The target is the tail terminator from Planctomycetota.

Here is its sequence: MSTVIEITDAVVGALNGHAFSQPFTADRCYVPAFDLKDMKDLHVTVVPRGLEMTTASRSLLQDDVQIDVAVQKKLPADASGDKAAIDVLMGLVQEIADFVRATGRFGDMVWVKTENKPIYSPEHLEQLRQFTAVLTLTLRAMR

And here is our starting design, a 64-residue minibinder: GFDYKKLEGKSRDELLDVLEEEENKLHKQHMTAWYKGEPVAPELLKDLVEVININDEKKAEFAQ

In silico complex, binder last:
């Protein structure tokens, strides 16, 4: 059974092995909080979020791991309210969600669902001029 | 509130460095609390927004 960290790194490796509409190098973090210099670039970070261990049946154990994929970028001052800039990042989030589902397996765990609620942070967009979106992946193994 | 004394006596480059360092500090504090689902202090968000605006204004002023 892979550890939560190993599964998180498997997600990082999968993202970095795929060509998306925008270049990035995903990185494992524990909190998606960065220095200002780094926020000018597009950031994709993978965060271990949770582990849930239960019984699925009398002889079968179920492990669920939750992994966050955070997509962040500070927008230029003159891009406030620019639908095109926001739409590009929204498209990337959808690409990542689609890719994760299509990949289907990370290490010895299978994809169960992806949640994106809210789709992005209106507070960050309106007040900080920052696009922030978080995808939460649920991955499952039986043993 | 933001301590404007930090800007006194600074050259243009030094002033921009101070503003970016302050924005970075407040931004990291905000993101850490926000991501963890902890209450974000209203004064922290207000200060962060203020520093963002000052930084943008000074960058535009110095680019002329």
């Amino acid at each position: 059974m892979s550890t939560v960290i190993e599964i998180t790194d498997a997600v990082v490796g999968a993202l970095n092995g795929h060509a998306f509409s925008q270049p990035f190098t995903a990185d494992r973090c524990y909190v998606p909080a960065f220095d200002l210099k780094d926020m000018k670039d597009l950031h994709v970070t993978v965060v271990p979020r949770g582990l849930e261990m239960t019984t699925a049946s009398r002889s079968l154990l179920q492990d669920d791991v939750q992994i966050d994929v955070a997509v962040q970028k500070k927008l230029p001052a003159d891009a406030s309210g620019d639908k095109a800039a926001i739409d590009v990042l929204m498209g990337l989030v959808q690409e990542i969600a689609d890719f994760v589902r299509a990949t289907g397996r990370f290490g010895d765990m299978v994809w169960v669902k992806t949640e994106n609620k809210p789709i992005y942070s209106p507070e960050h967009l309106e007040q900080l001029r920052q696009f922030t979106a978080v995808l939460t992946l649920t991955l499952r193994a039986m043993r | 509130g933001f301590d404007y004394k930090k800007l006194e006596g600074k050259s243009r480059d030094e002033l921009l460095d101070v503003l970016e360092e302050e924005e970075n500090k407040l931004h990291k504090q905000h993101m850490t609390a926000w991501y963890k689902g902890e209450p974000v202090a209203p004064e922290l968000l207000k200060d962060l927004v203020e520093v963002i605006n000052i930084n943008d204004e000074k960058k535009a002023e110095f680019a002329q």

Every structure and every effect on binding that we will see is a computational call from a prediction model, and none has been measured.

We begin with Lys28→Arg, in the binder's first helix, where the lysine rests against the target's Phe34 and Asp35 and forms a salt bridge with that aspartate. The variant is predicted to bind about as well as the baseline, our best design so far, so we leave it aside. Arginine keeps the salt bridge and the Phe34 contact and adds a hydrogen bond to the target's Ala33 backbone. One long, positive side chain seems to stand in for the other.

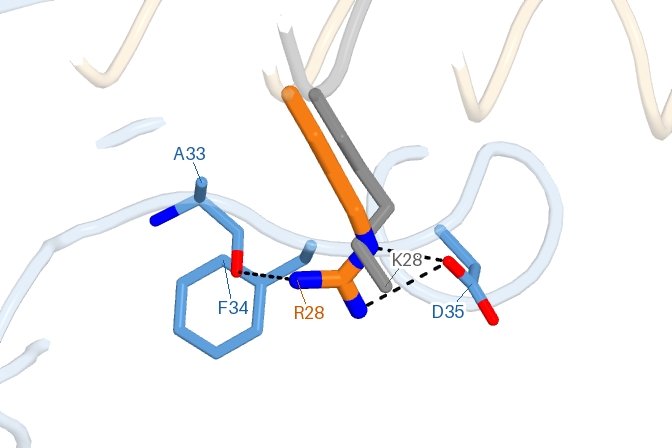
Lys28→Arg beside target Ala33, Phe34 and Asp35, with the old side chain in gray, the new one in orange and target residues in blue. Only one of the repeated predictions is pictured each time, with dashes for its possible hydrogen bonds; the description keeps to bonds found in a majority of the models.

Next is Gly37→Lys, in the loop between the binder's helices, where glycine makes no lasting contact with the target. With this substitution, the binder is expected to grip about as tightly as before, and the baseline stands. The lysine finds no partner either.

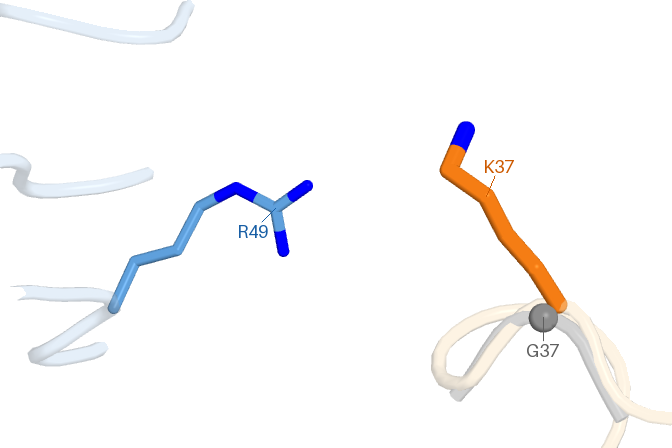
Gly37→Lys, with the target's Arg49.

Lys46→Arg takes us to the second helix, to another residue that does not engage the target. The substitution is neutral for predicted affinity and is not kept. Arginine preserves the charge and likewise stays out of the interface.

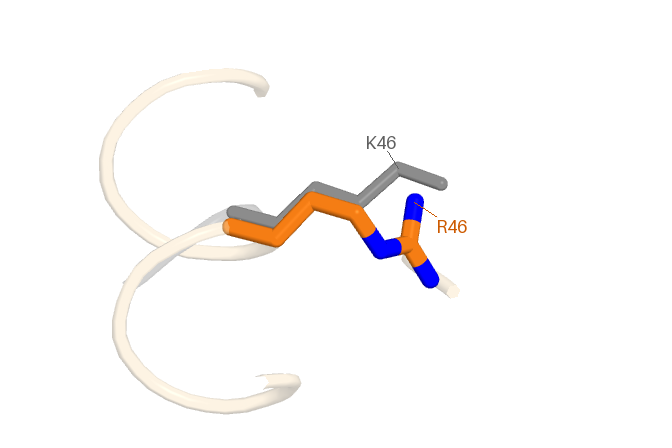
Lys46→Arg, with no target residue near enough to draw.

Now consider Asn24→Ser. This first-helix asparagine lies against the target's Asp35 and Leu36 and hydrogen-bonds to the Leu36 backbone. Binding holds steady, per the model, so asparagine stays. Serine gives up the Asp35 contact but still touches Leu36 and makes the backbone bond, which suggests that a small polar group is enough in this pose.

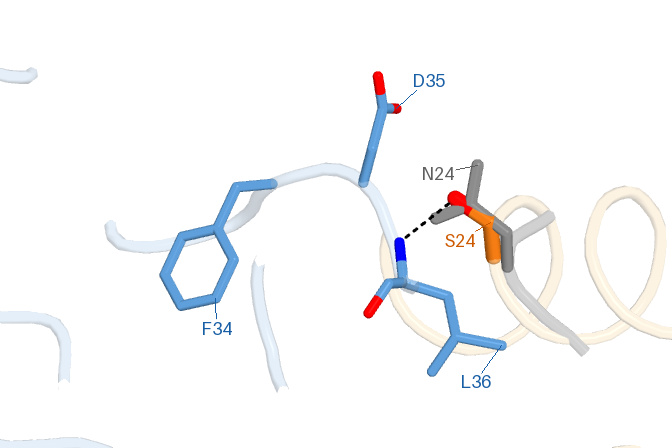
Asn24→Ser beside target Phe34, Asp35 and Leu36.

The next step combines Glu20→Thr/Leu48→Met/Ile52→Pro. Glu20 has no regular partner, while Leu48 and Ile52, on the second helix, both lean on the target's Leu128. The variant is predicted to be a far weaker binder, and we drop it. The model cannot place it reliably, so we have no new contacts to read. Proline lacks the backbone NH that a helix needs and is a natural suspect, but we cannot separate it from the other substitutions.

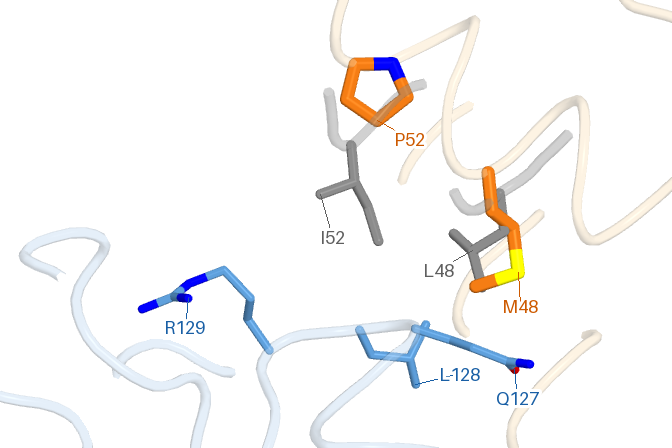
Ile52→Pro and Leu48→Met, with target Gln127, Leu128 and Arg129.

We turn to Asn24→Val/His27→Thr/Trp34→Phe, all in the first helix. Asn24 bonds to the target's Leu36 backbone, His27 hydrogen-bonds to its Gln130, and Trp34 lies against its His124 and Thr132. Once these are made, the binder is expected to grip much more loosely, and the baseline remains. Again the pose is uncertain. Valine cannot hydrogen-bond through its side chain, threonine has less reach than histidine, and phenylalanine covers less surface than tryptophan; any of these could contribute.

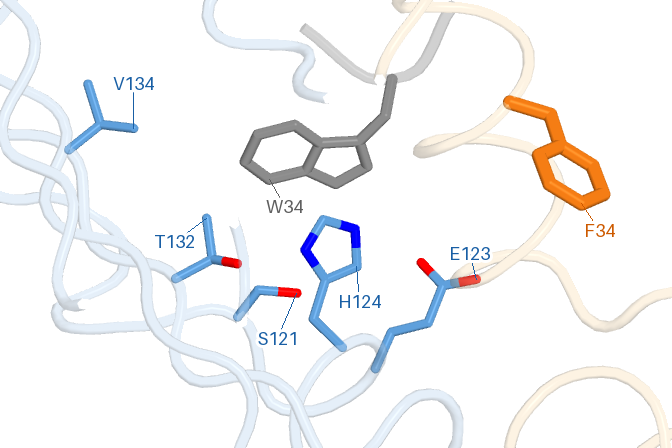
Trp34→Phe in a superposition of the two designs, with target Ser121, Glu123, His124, Thr132 and Val134.

Pro42→Lys sits near the start of the second helix, where the proline has no persistent target contact. The substitution greatly enhances predicted affinity, and this becomes our baseline. Lysine makes no steady contact either, but things change around it. The binder's Leu45 now meets the target's Glu123 and Leu128, and its Thr32 meets the target's Val31. Meanwhile, binder Ile52 leaves Leu128, and the salt bridges from binder Glu23 to target Lys74 and binder Asp56 to target Arg129 disappear. The effect looks indirect: removing a rigid proline may let the helices settle differently against the target.

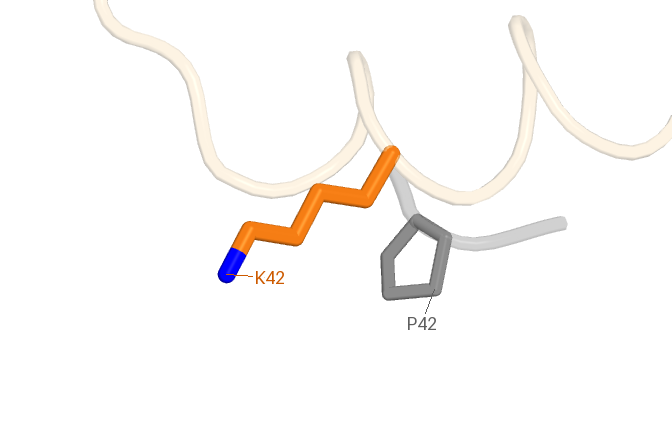
Pro42→Lys in a superposition of the two designs, with no target residue near enough to draw.

From there we try Tyr35→Arg. The tyrosine, at the end of the first helix, nestles among the target's Val31, Pro32, Val47 and Asp68 and hydrogen-bonds to Asp68. Modelled binding drops, so we keep tyrosine. Arginine still touches Pro32 and forms hydrogen bonds with the target's Thr45 and Gln72, plus a backbone bond with its Arg49, but it loses both valines and Asp68. The new polar contacts apparently cannot replace a ring that covers nonpolar surface while offering a hydroxyl to the aspartate.

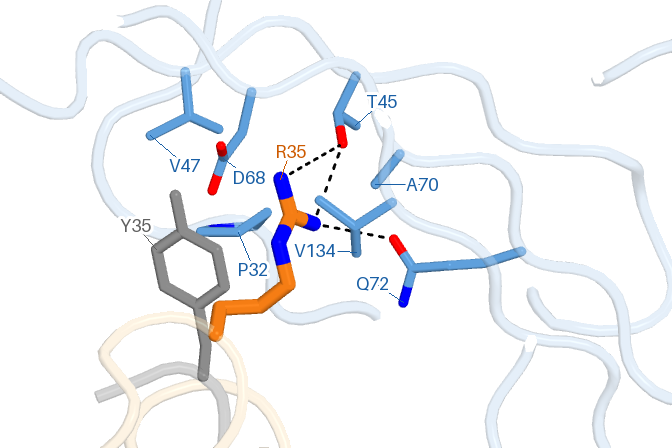
Tyr35→Arg among target Pro32, Thr45, Val47, Asp68 and Gln72.

Next comes Glu20→Lys/Asn24→Ser/Tyr35→Val. In this baseline, Glu20 grazes the target's Lys37, Asn24 bonds to the backbone of both Leu36 and Lys37, and Tyr35 sits by Val47 and Asp68 as before. The result is a far weaker binder by prediction, and we discard it. Lys20 finds no partner, Ser24 only brushes the target's Phe34, and Val35 keeps Pro32 but loses Val31, Val47 and Asp68. Losing the tyrosine probably hurts, given the previous step. But serine now lacks the backbone bond it made earlier, so it may share the blame.

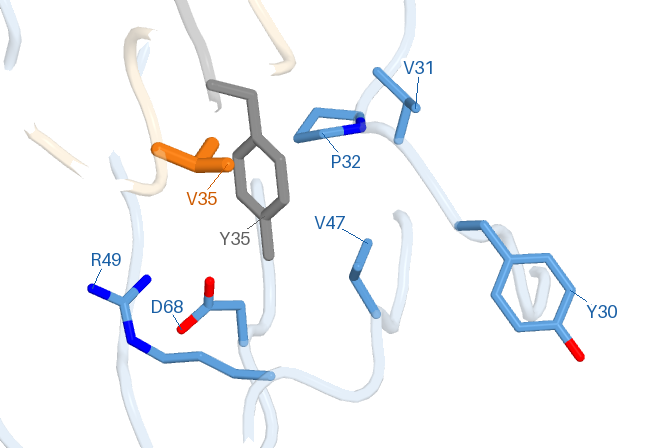
Tyr35→Val, with target Val31, Pro32, Val47, Arg49 and Asp68.

Now take Glu23→Phe/Asn24→Met/Leu48→Tyr. Glu23 rests on the target's Leu36, Asn24 holds the backbone there, and Leu48 touches the target's Leu128. The predicted grip is much looser, and the baseline is unchanged. No dependable pose emerges. Larger side chains could crowd these sites, and methionine lacks the asparagine's amide, but this step isolates neither explanation.

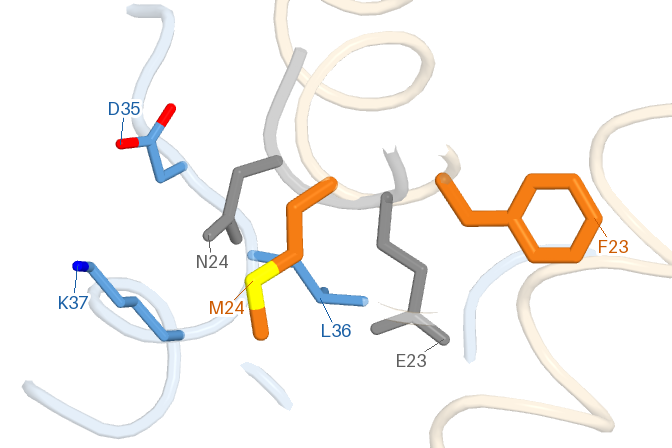
Asn24→Met and Glu23→Phe beside target Asp35, Leu36 and Lys37.

Lys28→Pro returns us to the lysine lying along the target's Phe34 and Asp35. The substitution sharply reduces predicted affinity and is rejected. The model settles on no clear arrangement. A proline here would likely distort the first helix in the very stretch that faces the target.

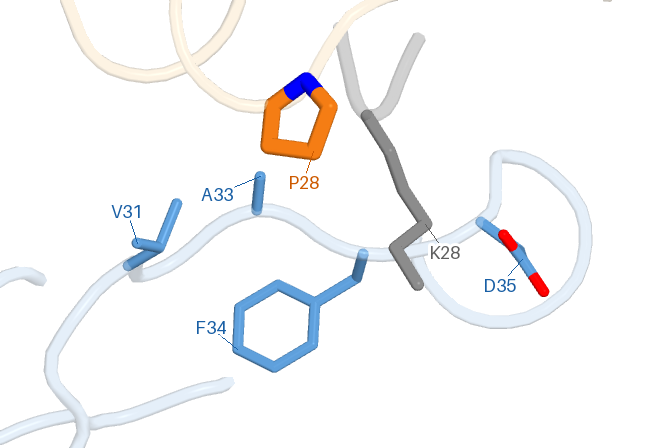
Lys28→Pro, with target Val31, Ala33, Phe34 and Asp35.

We move to Leu15→Ile/Lys28→Arg/Lys42→Arg. Of these binder residues, only Lys28 touches the target, at Phe34 and Asp35. Binding rises, per the model, and all three substitutions enter the baseline. Arg28 keeps both contacts and adds a salt bridge to Asp35, which lysine no longer made in the preceding baseline. Ile15 and Arg42 remain off the interface. It is tempting to credit the bridge, but Lys28→Arg alone was neutral in the starting design, so the gain belongs to the set.

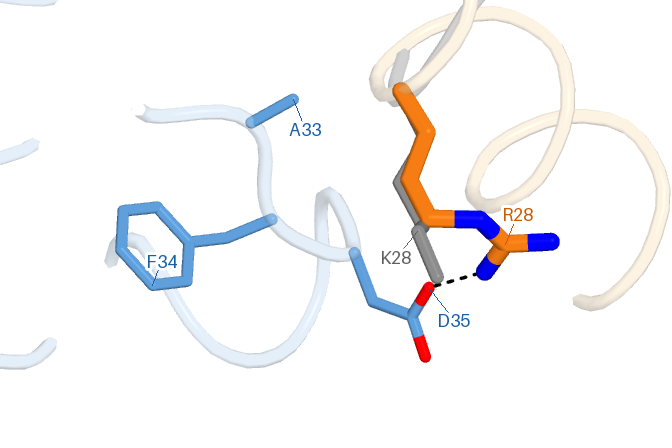
Lys28→Arg beside target Ala33, Phe34 and Asp35.

The following step is Arg28→Tyr/Trp34→Tyr/Tyr35→Arg. Arg28 pairs with the target's Asp35, Trp34 spreads over its His124, Thr132 and Val134, and Tyr35 bonds to its Asp68. This variant is computed to be a much weaker binder and goes no further. Tyr28 shifts to the target's Val31 and Ala33, and Tyr34 touches Ser121 and His124 but loses Thr132 and Val134. Arg35 forms a salt bridge with Asp68, yet sits close to the target's similarly charged Arg49. The binder's His27 also loses its bond to Gln130. Poorer aromatic packing and charge repulsion may both play a part.

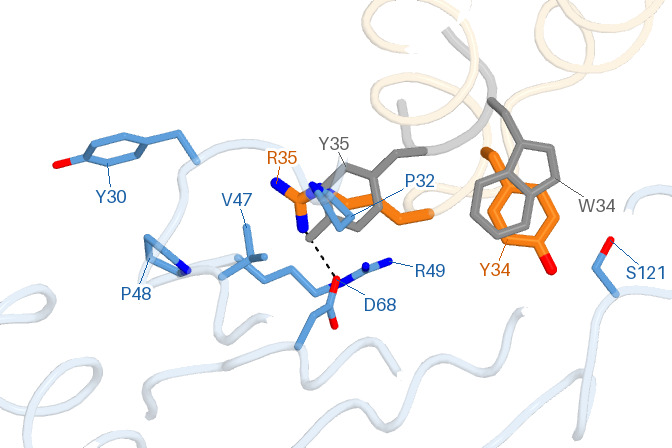
Tyr35→Arg and Trp34→Tyr, with target Pro32, Val47, Arg49, Asp68 and Ser121.

What about Arg28→Ile alone, again replacing the residue that touches the target's Phe34 and pairs with its Asp35? The binder is expected to hold on about as tightly as the baseline does, and arginine stays. Isoleucine lies against Ala33, Phe34 and Asp35 with no salt bridge at all. Since lysine, arginine and isoleucine all serve, covering this target loop in an intact helix seems to matter more than charge.

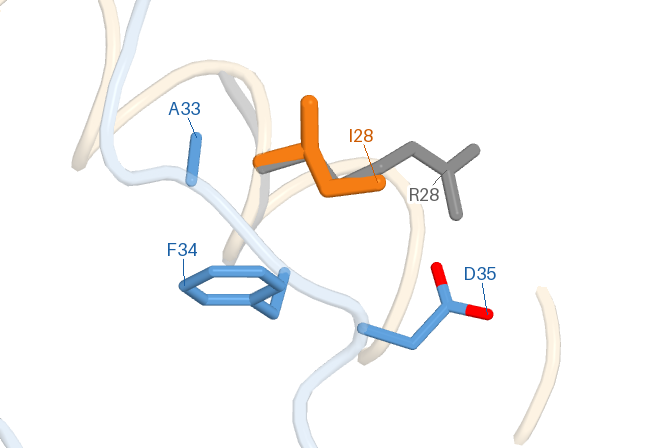
Arg28→Ile against target Ala33, Phe34 and Asp35.

Then we have Glu23→Phe/Asn24→Tyr/Met31→Val. Glu23 and Asn24 meet the target around Leu36 and Lys37, while Met31 reaches both its Ala33 and His124. These substitutions greatly reduce predicted affinity, and we set them aside. The placement is too uncertain to interpret. Two rings may be too bulky beside that loop, or valine too short to do methionine's job.

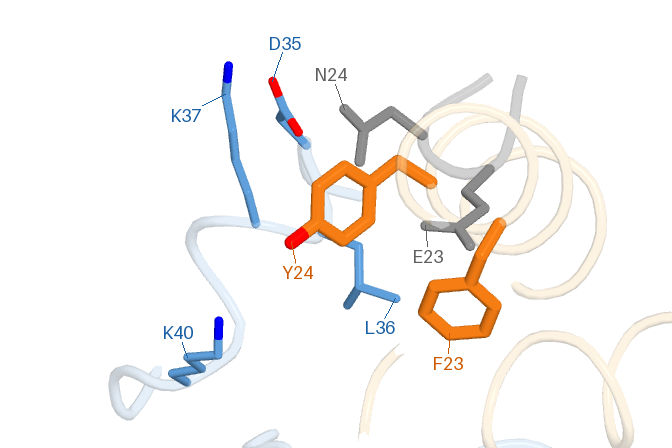
Asn24→Tyr and Glu23→Phe, with target Asp35, Leu36, Lys37 and Lys40.

Leu45→Ala shortens a second-helix residue that fits against the target's Glu123, Gln127 and Leu128. Modelled binding falls, and leucine is retained. Alanine only skims Gln127, so the likely cost is lost nonpolar packing on this target helix. That also fits the idea that Pro42→Lys helped by bringing Leu45 into play.

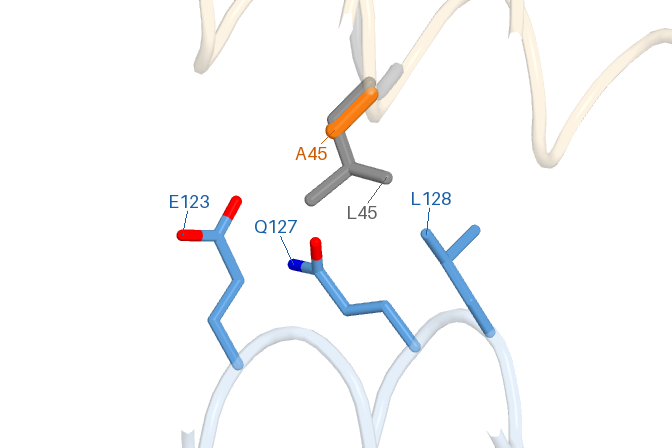
Leu45→Ala, with target Glu123, Gln127 and Leu128.

Glu61→Leu lies near the binder's C-terminus, where the glutamate does not engage the target. The variant is predicted to be an equally effective binder, so nothing is carried forward. Leucine makes no lasting contact either. Elsewhere, Arg28 gains a hydrogen bond to the target's Ala33 backbone, with no evident benefit.

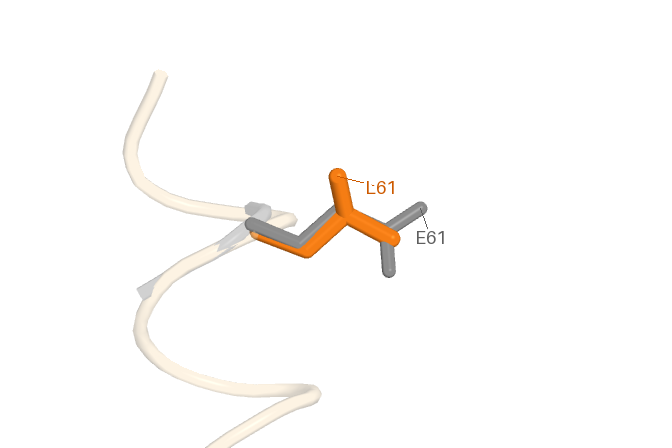
Glu61→Leu, with no target residue near enough to draw.

With Glu23→Asp, we trim a carbon from the first-helix side chain that rests on the target's Leu36. The expected grip is about the same, and we keep glutamate. Aspartate still touches Leu36, and the bond from Arg28 to the Ala33 backbone appears again. The extra length seems unnecessary for this contact.

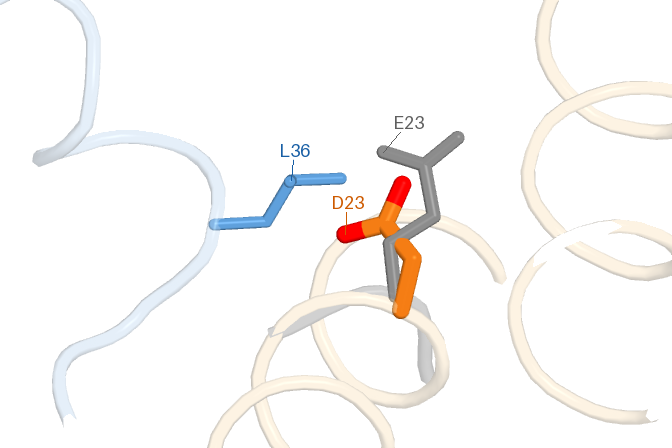
Glu23→Asp beside target Leu36.

Now we try Arg28→Gly/Met31→Ala/Val49→Thr. Arg28 covers the target's Phe34 and Asp35, Met31 spans its Ala33 and His124, and Val49 just brushes its Gln127 and Leu128. The combination lowers predicted affinity by a wide margin and is not adopted. Gly28 hardly reaches Ala33, Ala31 keeps Ala33 but loses His124, and Thr49 settles against Gln127. Stripping two side chains from the middle of the interface is a plausible cause, and glycine may also loosen the helix, though we cannot apportion the loss.

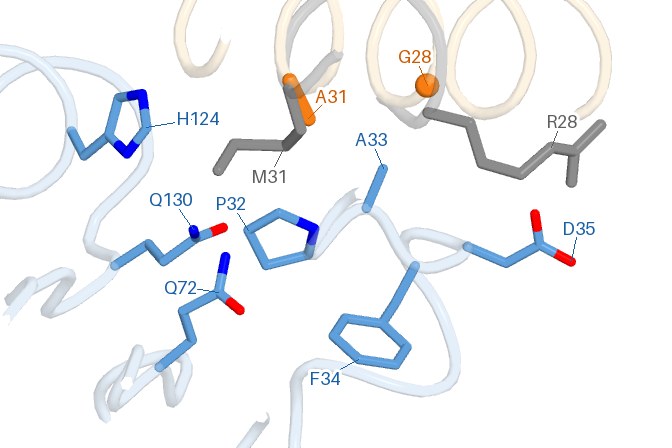
Met31→Ala and Arg28→Gly, with target Ala33, Phe34, Asp35 and His124.

The best design overall therefore carries Leu15→Ile/Lys28→Arg/Pro42→Arg, with position 42 having passed through lysine. It is predicted to bind far better than the starting design, and its interface is modelled with confidence.

Here is its sequence: GFDYKKLEGKSRDEILDVLEEEENKLHRQHMTAWYKGEPVARELLKDLVEVININDEKKAEFAQ

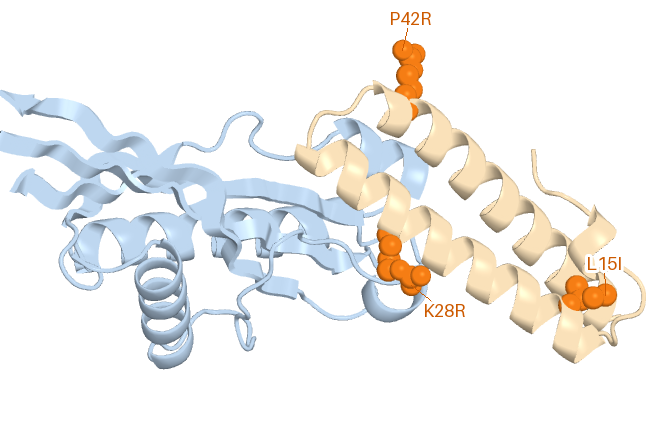
The whole final complex, with the target in pale blue, the binder in pale orange and the side chains that differ from the start as orange spheres.

So what does this target want? The predictions favor a first helix that follows the target's loop from Val31 to Lys37. At binder position 35 they favor tyrosine, with its ring on Val31, Pro32 and Val47 and its hydroxyl at Asp68. Position 24 suits a compact polar residue that can bond to the target's backbone, as asparagine does, and position 23 accepts either acidic residue. Position 28 takes a substantial side chain against Phe34 and Asp35, with charge optional. The binder's His27 at target Gln130, Met31 between Ala33 and His124, and Trp34 over His124, Thr132 and Val134 also look worth keeping, although each was changed only alongside other substitutions.

On the second helix, the predictions favor leucine-sized nonpolar packing from position 45 against the target's Glu123, Gln127 and Leu128, with the binder's Leu48 beside it. They prefer lysine or arginine to proline at position 42, even though it makes no steady contact. They argue against proline at 28, arginine at 35 and alanine at 45 and, less directly, against proline at 52, bulky pairs at 23 and 24, and shrinking 28 and 31 together. The substitutions tried at 37, 46 and 61, which have no lasting target contact, leave predicted binding about where it was.